Mutating a minibinder against a putative addiction module antidote protein

A tryptophan stood out in the site on this target, a putative addiction module antidote protein from Pseudomonadota. It sat in a short strand beside a mostly helical surface and offered a binder both its ring and its backbone. All structures and binding effects described here were computed, and none was measured in an experiment.

The target sequence: MNATKKYGVKSWDLANFLYSERLIQGYLAEALKASIEDNNPSLFIDALSTAARAYGMHNLAEATGLDRAGLYRALRSGSKPQFATIIKIAHALKVDLTSLAG

The starting binder, 78 residues long: SPEREMANLMYAYAILRAVQRRRPDVERIIVKELDGFDPTAPRSTLILEVETADGTYTYEADIRRDGESISVDLRELQ

The two are predicted to dock like this:
Amino acid sequence: MNATKKYGVKSWDLANFLYSERLIQGYLAEALKASIEDNNPSLFIDALSTAARAYGMHNLAEATGLDRAGLYRALRSGSKPQFATIIKIAHALKVDLTSLAG
Amino acid sequence: SPEREMANLMYAYAILRAVQRRRPDVERIIVKELDGFDPTAPRSTLILEVETADGTYTYEADIRRDGESISVDLRELQ
């Protein structure tokens, strides 16, 4: 008997867990704290990528003023985007960076 | 409900952190909800499909809740 053969009735992108702006903002706040604690900035970039898919890449490109190719490049796993780019994306996602000062 | 929203947030974050640690090249994570999934339970099992540039890898995720802490143990499936 293989219990792992019990397939779920749903499958979804992890981004689908983040179905509201408030969930996106909270997710990114937790990811930023963890990236600092772990000294692992790539974790925050990967979290931004998930949040960007939840928000919609087209919508985010419009909100940031970045072209879509540049946005995809900035959010690829292992990328090292400029801090200004990270700030533009976080601002468009309405992340309250002041609430992270604790 | 606010409790379900917090659970969604914490699951999404905990899953990403665990997968990224195991597979730093992760591009996208697809979650397969097993029958009877209850995000408020102290333990849950999910199947994850982890997409990378080099392929898609399947994991069983054993998720444990201990208060506000969530831990995720991954086992790669053949």
């Amino acid at each position: 008997m293989n219990a792992t053969k019990k397939y779920g009735v749903k499958s979804w992108d992890l981004a689908n867990f983040l179905y509201s702006e408030r969930l996106i903002q909270g997710y990114l706040a937790e990811a930023l704290k963890a990236s600092i604690e772990d000294n692992n900035p790539s974790l925050f970039i990967d979290a931004l990528s998930t949040a960007a898919r939840a928000y919609g890449m087209h919508n985010l490109a419009e909100a940031t003023g970045l072209d879509r190719a540049g946005l995809y490049r900035a959010l690829r796993s292992g990328s090292k985007p400029q801090f200004a780019t990270i700030i533009k994306i976080a601002h468009a996602l309405k992340v309250d960076l002041t609430s992270l000062a604790g | 409900s606010p409790e379900r929203e917090m659970a969604n947030l914490m699951y999404a974050y905990a899953i990403l952190r665990a997968v990224q640690r195991r597979r730093p090249d992760v591009e996208r994570i697809i979650v397969k909800e097993l029958d009877g999934f209850d995000p408020t339970a102290p333990r849950s099992t999910l199947i994850l499909e982890v997409e990378t540039a080099d392929g898609t890898y399947t994991y069983e995720a054993d998720i444990r809740r201990d208060g506000e802490s969530i831990s995720v143990d991954l086992r790669e499936l053949q």

The binder's first strand ran along the target's Trp12, with backbone hydrogen bonds from binder Ile29, Val31 and Glu33 to target Leu14, Trp12 and Lys10. Its first helix lay across target Phe17, Tyr27 and Leu43 and reached Asp38 and Asp46. Each mutant was made from the best design so far, the parent sequence, and compared with it.

The Q20G mutant was predicted to bind the target worse. Gln20, in the binder's first helix, had hydrogen bonded to target Asn40 and Asp46 and leaned against Leu43. With glycine, no reliable binding geometry emerged. Glycine has no side chain to make those contacts and tends to loosen a helix, and either could have mattered.

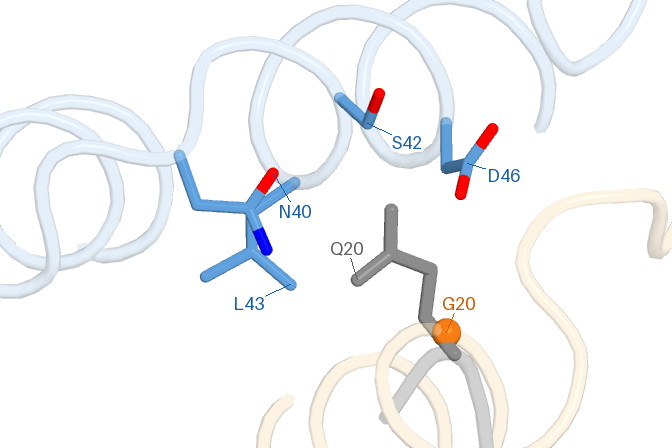
Q20G beside target Asn40, Ser42, Leu43 and Asp46, with the old side chain in gray, the new residue in orange and the target's residues in blue. Throughout, dashed lines are the polar contacts of just the one model drawn; the text follows the consensus of the predictions, so the two can differ.

With I29L+L34I+E60L, computed binding came out far weaker than for the parent sequence. Of these binder residues only Ile29 had held a steady contact, meeting target Leu14 through both backbone and side chain. The mutant could not be placed with confidence. Losing a beta-branched residue may have unsettled the strand, but the three mutations were not separated.

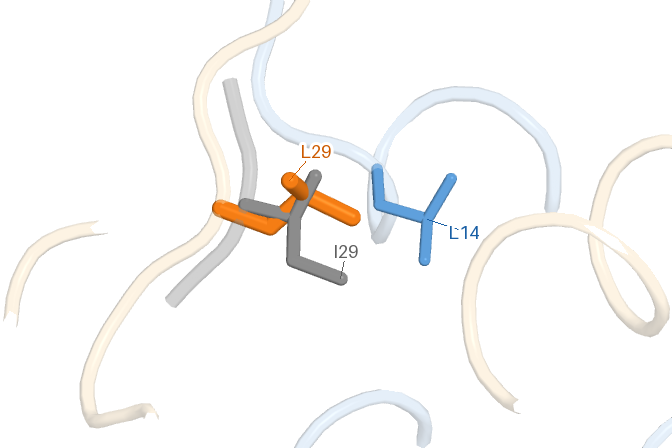
I29L near target Leu14, with the mutant laid onto the earlier design's pose.

With A12L, the binder was expected to grip the target less well. Its Ala12 had nestled among target Leu14, Phe17 and Tyr27, and the leucine version found no convincing fit. The helix probably came so close to the target here that there was room for little more than a methyl group.

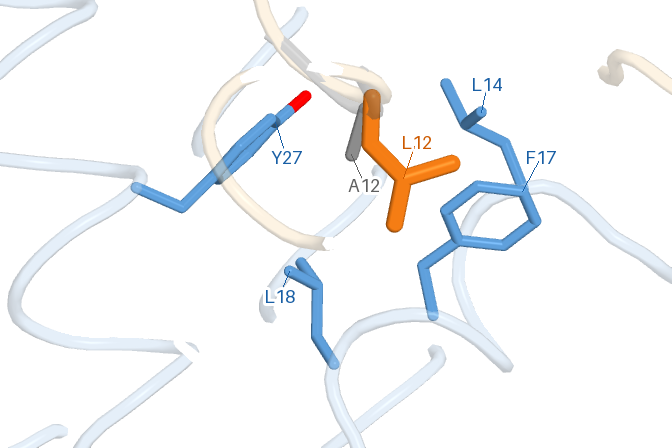
A12L among target Leu14, Phe17, Leu18 and Tyr27, with the mutant overlaid on the earlier design's pose.

Against the target, L16F was predicted to perform better than the parent sequence. Binder Leu16 had rested on target Leu43, Asp46 and Ala47; phenylalanine kept these and also reached Tyr27, apparently filling the hollow more completely. Elsewhere, binder Asn8, Tyr13 and Gln20 gained hydrogen bonds to the target's Tyr19, Glu30 backbone and Ser42, respectively, while Tyr13 lost touch with target Ala34. L16F was carried forward.

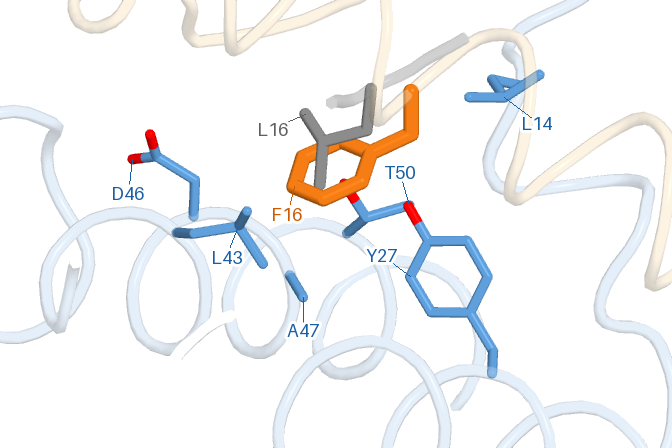
L16F among target Leu14, Tyr27, Leu43, Asp46, Ala47 and Thr50.

The F16W mutant bound far worse in the calculation. Where binder Phe16 had fitted against target Tyr27, Leu43, Asp46 and Ala47, tryptophan gave no dependable complex. Its double ring was presumably too large, or the wrong shape, for a space that accepted leucine and favored phenylalanine.

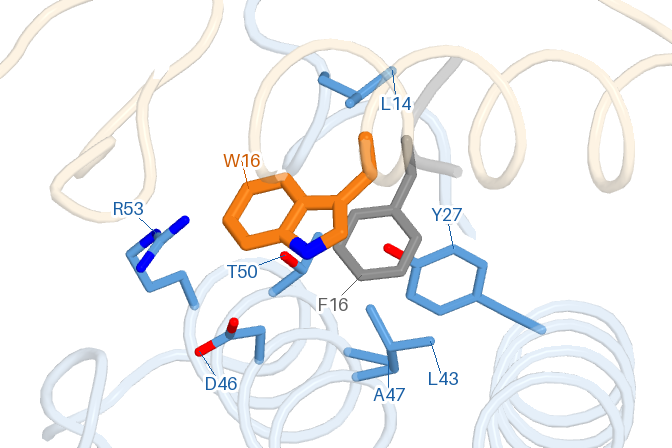
F16W with surrounding target residues including Tyr27, Leu43, Asp46, Ala47 and Arg53.

With Y13D, predicted binding came out far weaker. The binder's Tyr13 had covered target Tyr27, Glu30 and Ala31 and hydrogen bonded to the Glu30 backbone, whereas the mutant's placement was uncertain. Aspartate would cover little of that surface and bring a negative charge close to Glu30, both plausible costs.

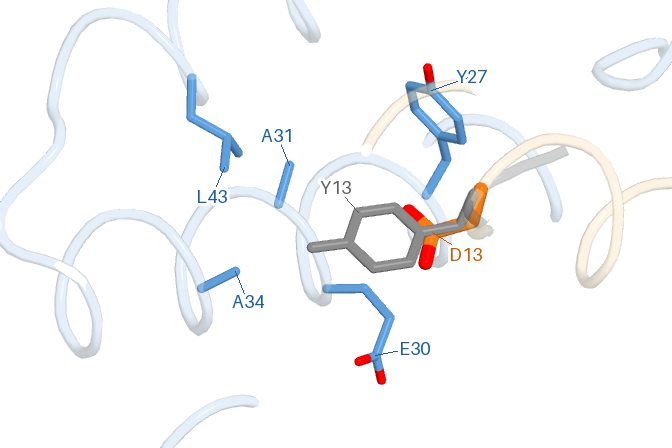
Y13D near target Tyr27, Glu30, Ala31, Ala34 and Leu43, with the mutant set onto the earlier design's pose.

With D35Y, the binder's modelled grip was about the same. Neither aspartate nor tyrosine at this binder loop position made a lasting contact with the target, so the added ring seemed to have nothing to work against. It was not kept.

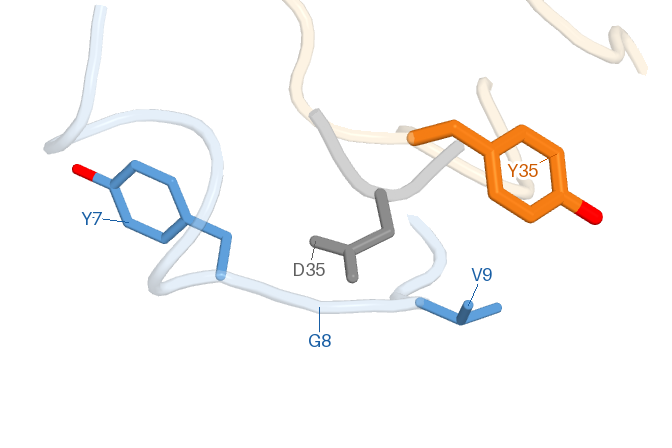
D35Y with target Tyr7, Gly8 and Val9.

The Y13W mutant was predicted to perform on par with the parent sequence. Tryptophan still covered target Tyr27, Glu30 and Ala31 and extended to Ala34 and Leu43, but gave up the hydrogen bond to the Glu30 backbone. Binder Glu5 also came against target Tyr19. The broader ring may have made up for the lost bond, and the binder retained Tyr13.

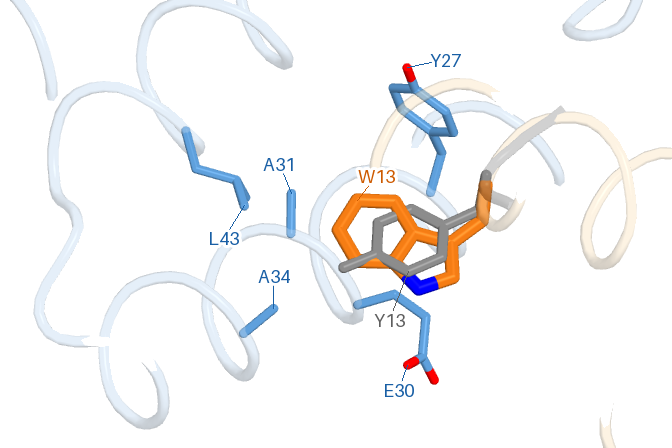
Y13W against target Tyr27, Glu30, Ala31, Ala34 and Leu43.

For I15V+R17S+E27K, the prediction was much worse binding. Binder Ile15 had touched target Leu14, binder Arg17 had lain along target Ala34 and Leu43 with a salt bridge to Asp38, and the backbone of binder Glu27 had hydrogen bonded to target Arg53. No trustworthy arrangement remained. Shorter helix side chains, a missing salt bridge or a lysine near Arg53 could each have contributed.

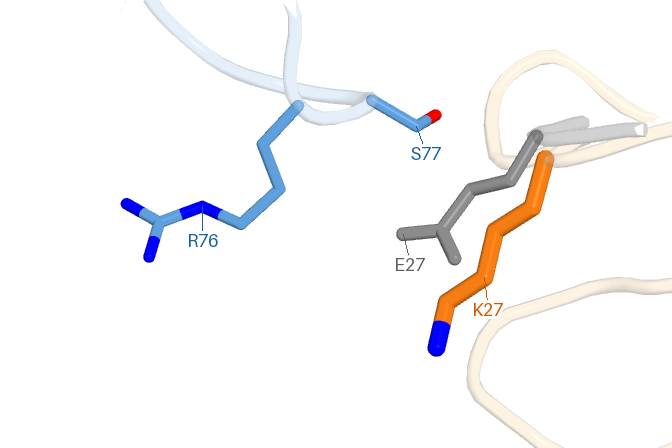
E27K with target Arg76 and Ser77.

With R17W+D25Q+I30S, computed binding came out far weaker than for the parent sequence. Binder Arg17 had supplied the charge that paired with target Asp38, binder Asp25 had bonded through its backbone to target Ser77, and binder Ile30 had lain against target Trp12 and Asp13. The mutant complex was too uncertain to read. Losing both the charge and the strand's hydrophobic contact was a likely cause, though no single mutation could be blamed.

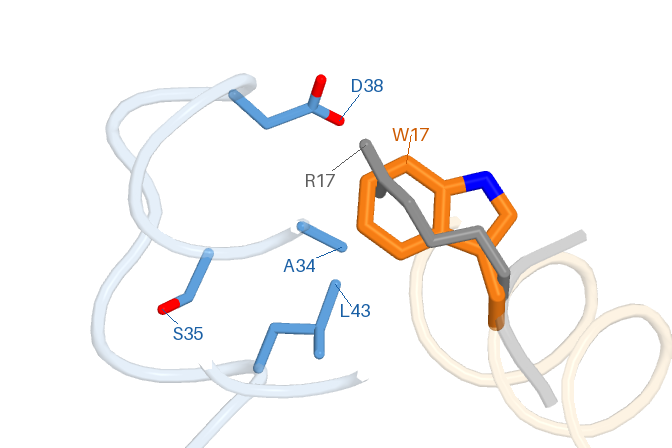
R17W near target Ala34, Ser35, Asp38 and Leu43.

With Y13T+I30S+E33P, the binder was expected to hold the target far less well. Its Thr13 reached only target Glu30, leaving Tyr27 and Ala31, and its Ser30 merely grazed the target strand. Binder Pro33 still touched target Trp12 but lacked the backbone hydrogen bond to Lys10, as might be expected of a residue with no amide hydrogen. A new salt bridge from binder Arg17 to target Glu37 evidently did not offset the combined losses.

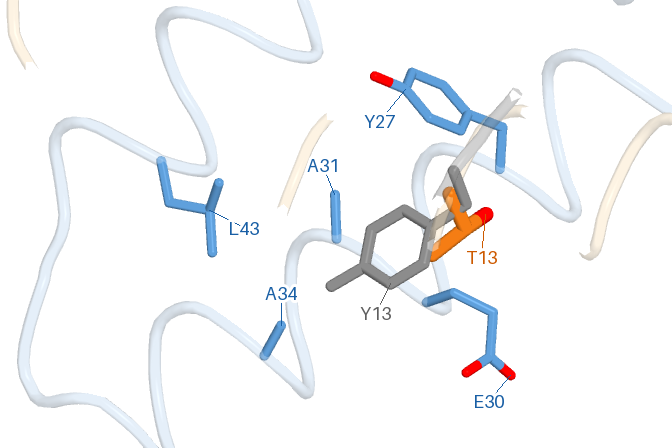
Y13T with target Tyr27, Glu30, Ala31, Ala34 and Leu43.

Against the target, Q20H was predicted to outperform the parent sequence. Histidine kept glutamine's hydrogen bond to target Asp46 and its contacts with Leu43 and Asp46, but dropped the bond to Ser42. Binder Glu5 also left target Leu23, and binder Asp25 lost its backbone bond to target Ser77. These contacts did not explain the gain, although a flat, less flexible ring might have sat better there. Q20H joined L16F in the parent sequence.

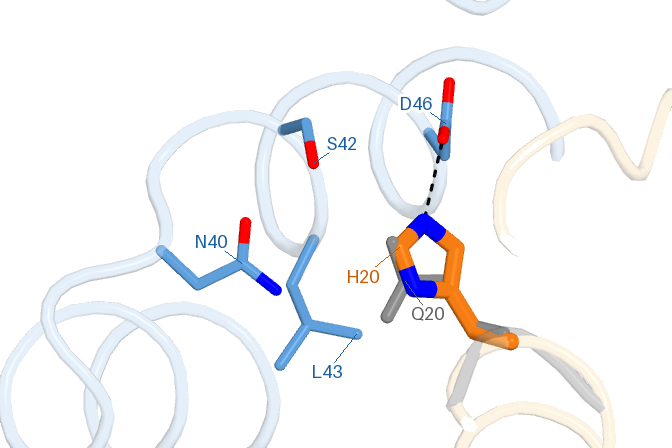
Q20H beside target Asn40, Ser42, Leu43 and Asp46.

The I30T mutant bound about the same in the model. This binder strand position traded contacts with target Trp12 and Asp13 for one with Ser11. Binder Val26 gained a backbone hydrogen bond to target Ser77, while binder Arg28 lost its packing against target Asp13 and sat near the like charge of Arg53. Threonine, beta-branched like isoleucine, probably preserved the strand. The parent sequence stayed as it was.

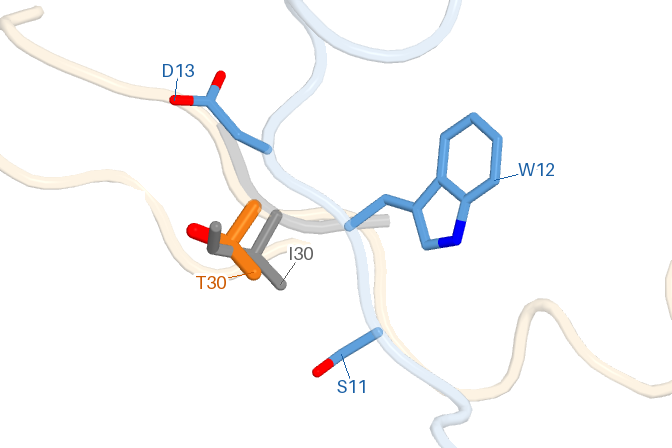
I30T alongside target Ser11, Trp12 and Asp13.

With D35Q, predicted binding came out about equal to that of the parent sequence. Binder Asp35 had only brushed target Met1, Thr4 and Lys5, and glutamine found no steady partner. Binder Val26 gained the bond to target Ser77, and binder Leu34 slipped off target Trp12. The position again looked peripheral, and the mutation was left behind.

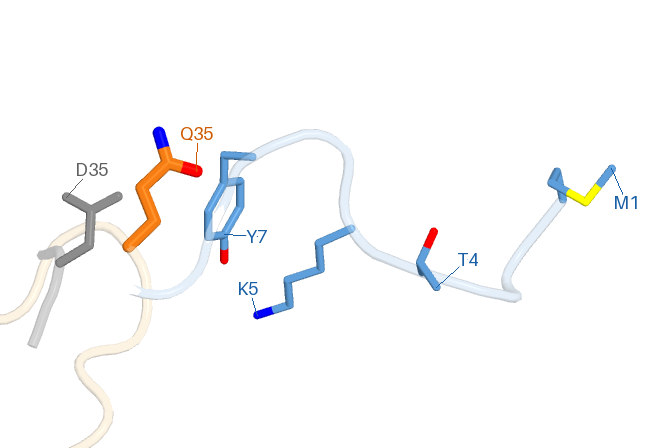
D35Q with target Met1, Thr4, Lys5 and Tyr7.

With E5M, the binder's computed grip was weaker. Glu5, early in its first helix, had formed a salt bridge with target Arg22, which methionine exchanged for nonpolar contacts with Tyr19 and Leu23. Binder Val26 gained its bond to target Ser77, but binder Arg28 neared target Arg53 and binder Leu34 left target Trp12. The charge pair seemed to be worth more than the added hydrophobic contact.

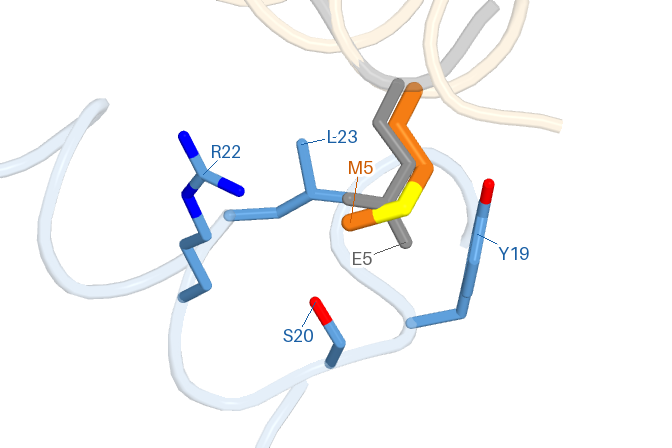
E5M near target Tyr19, Ser20, Arg22 and Leu23.

The N8V+L9M+I30T mutant was predicted to perform better than the parent sequence. Binder Asn8 had only skimmed target Phe17 and Tyr19, whereas valine settled against Phe17. Binder Met9 kept leucine's contacts with target Gly26 and Tyr27 and stretched to Leu23, and binder Met10 now touched target Glu30. Binder Thr30 met target Ser11 and Trp12 in place of Trp12 and Asp13, again with binder Val26 bonded to target Ser77 and binder Arg28 close to target Arg53. Since I30T alone had been neutral, the gain probably came from better hydrophobic contact along the helix, though the shares of N8V and L9M were unknown. All three mutations were carried forward.

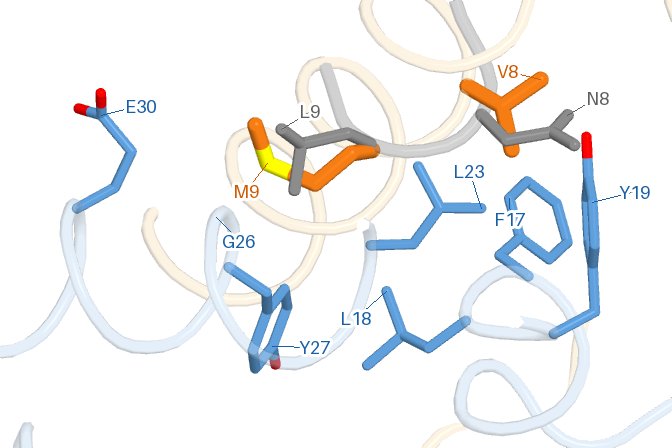
L9M and N8V with target residues including Phe17, Tyr19, Leu23, Gly26 and Tyr27.

For Y13L, the calculation gave far worse binding. Leucine still touched target Tyr27, Glu30 and Ala31, but could not hydrogen bond to the Glu30 backbone. Binder Met9 lost target Leu23, binder Arg17 traded target Leu43 for Ala34 and a salt bridge with Glu37, and binder His20 picked up target Ser42. Tryptophan had lacked the same hydrogen bond without penalty, so the loss of a broad aromatic face was the likelier explanation.

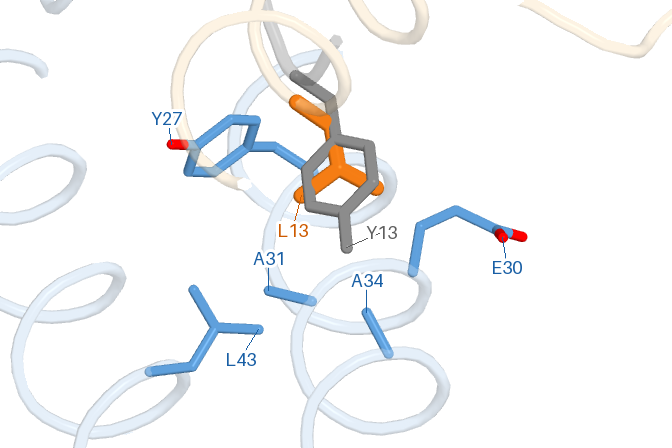
Y13L against target Tyr27, Glu30, Ala31, Ala34 and Leu43.

With K32R, modelled binding came out about level with the parent sequence. Binder Lys32 had made only glancing contact with target Lys10 and Ser11, and arginine did the same while also brushing Val9. One long, positive side chain apparently served as well as another, and lysine stayed.

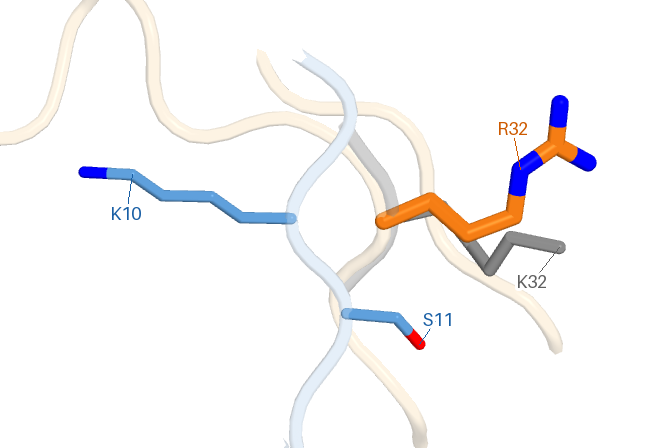
K32R beside target Lys10 and Ser11.

With F16V, the binder was predicted to grip the target far worse. Its Phe16 had spanned target Tyr27, Leu43, Asp46 and Ala47, and with valine there was no well-defined complex. Valine was probably too short to bridge that space, and its branching also suits a helix poorly.

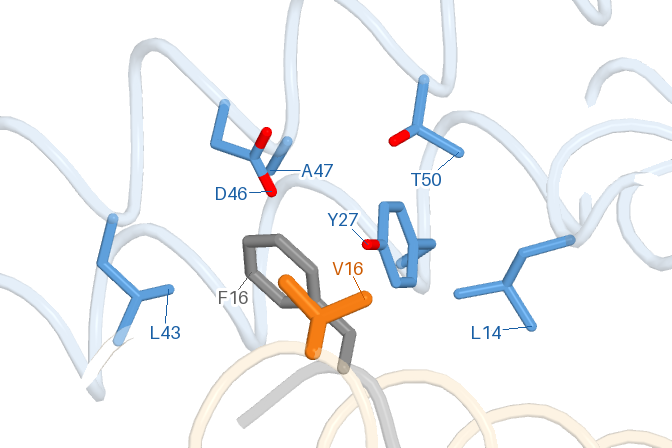
F16V among target Leu14, Tyr27, Leu43, Asp46, Ala47 and Thr50.

The best design overall carried N8V+L9M+L16F+Q20H+I30T. It was predicted to bind far better than the starting binder, and its interface was modelled with confidence.

Its sequence: SPEREMAVMMYAYAIFRAVHRRRPDVERITVKELDGFDPTAPRSTLILEVETADGTYTYEADIRRDGESISVDLRELQ

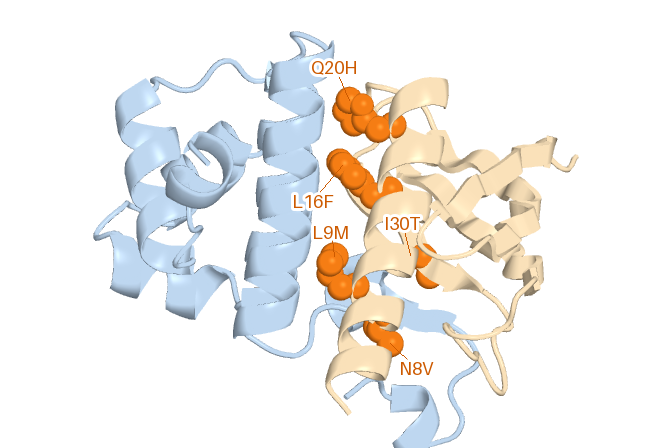
The whole final complex, with the target in pale blue, the binder in pale orange and the side chains that differ from the start as orange spheres.

Taken together, the predictions favored a closely fitted helix beside a strand paired with the target's backbone. On the binder's strand, positions 29, 31 and 33 supplied that pairing around target Trp12, and position 30 accepted isoleucine or threonine. Leucine at 29, serine at 30 and proline at 33 appeared only in combinations that fared badly, as did replacements of the binder's Arg17, the partner of target Asp38, so these were suspect without being individually convicted. The mutations tried at binder positions 32 and 35 made little difference.

On the binder's helix, the predictions favored a small alanine at 12, an aromatic ring at 13 and phenylalanine at 16, all gathered around target Tyr27. They also preferred glutamate at 5 facing target Arg22, histidine at 20 bonding to target Asp46 and, as part of a joint change, valine at 8 and methionine at 9 against target Phe17 and Leu23. The things to avoid were losing the charge at 5, adding bulk at 12, giving up the ring at 13, going as small as valine or as large as tryptophan at 16, and putting glycine at 20.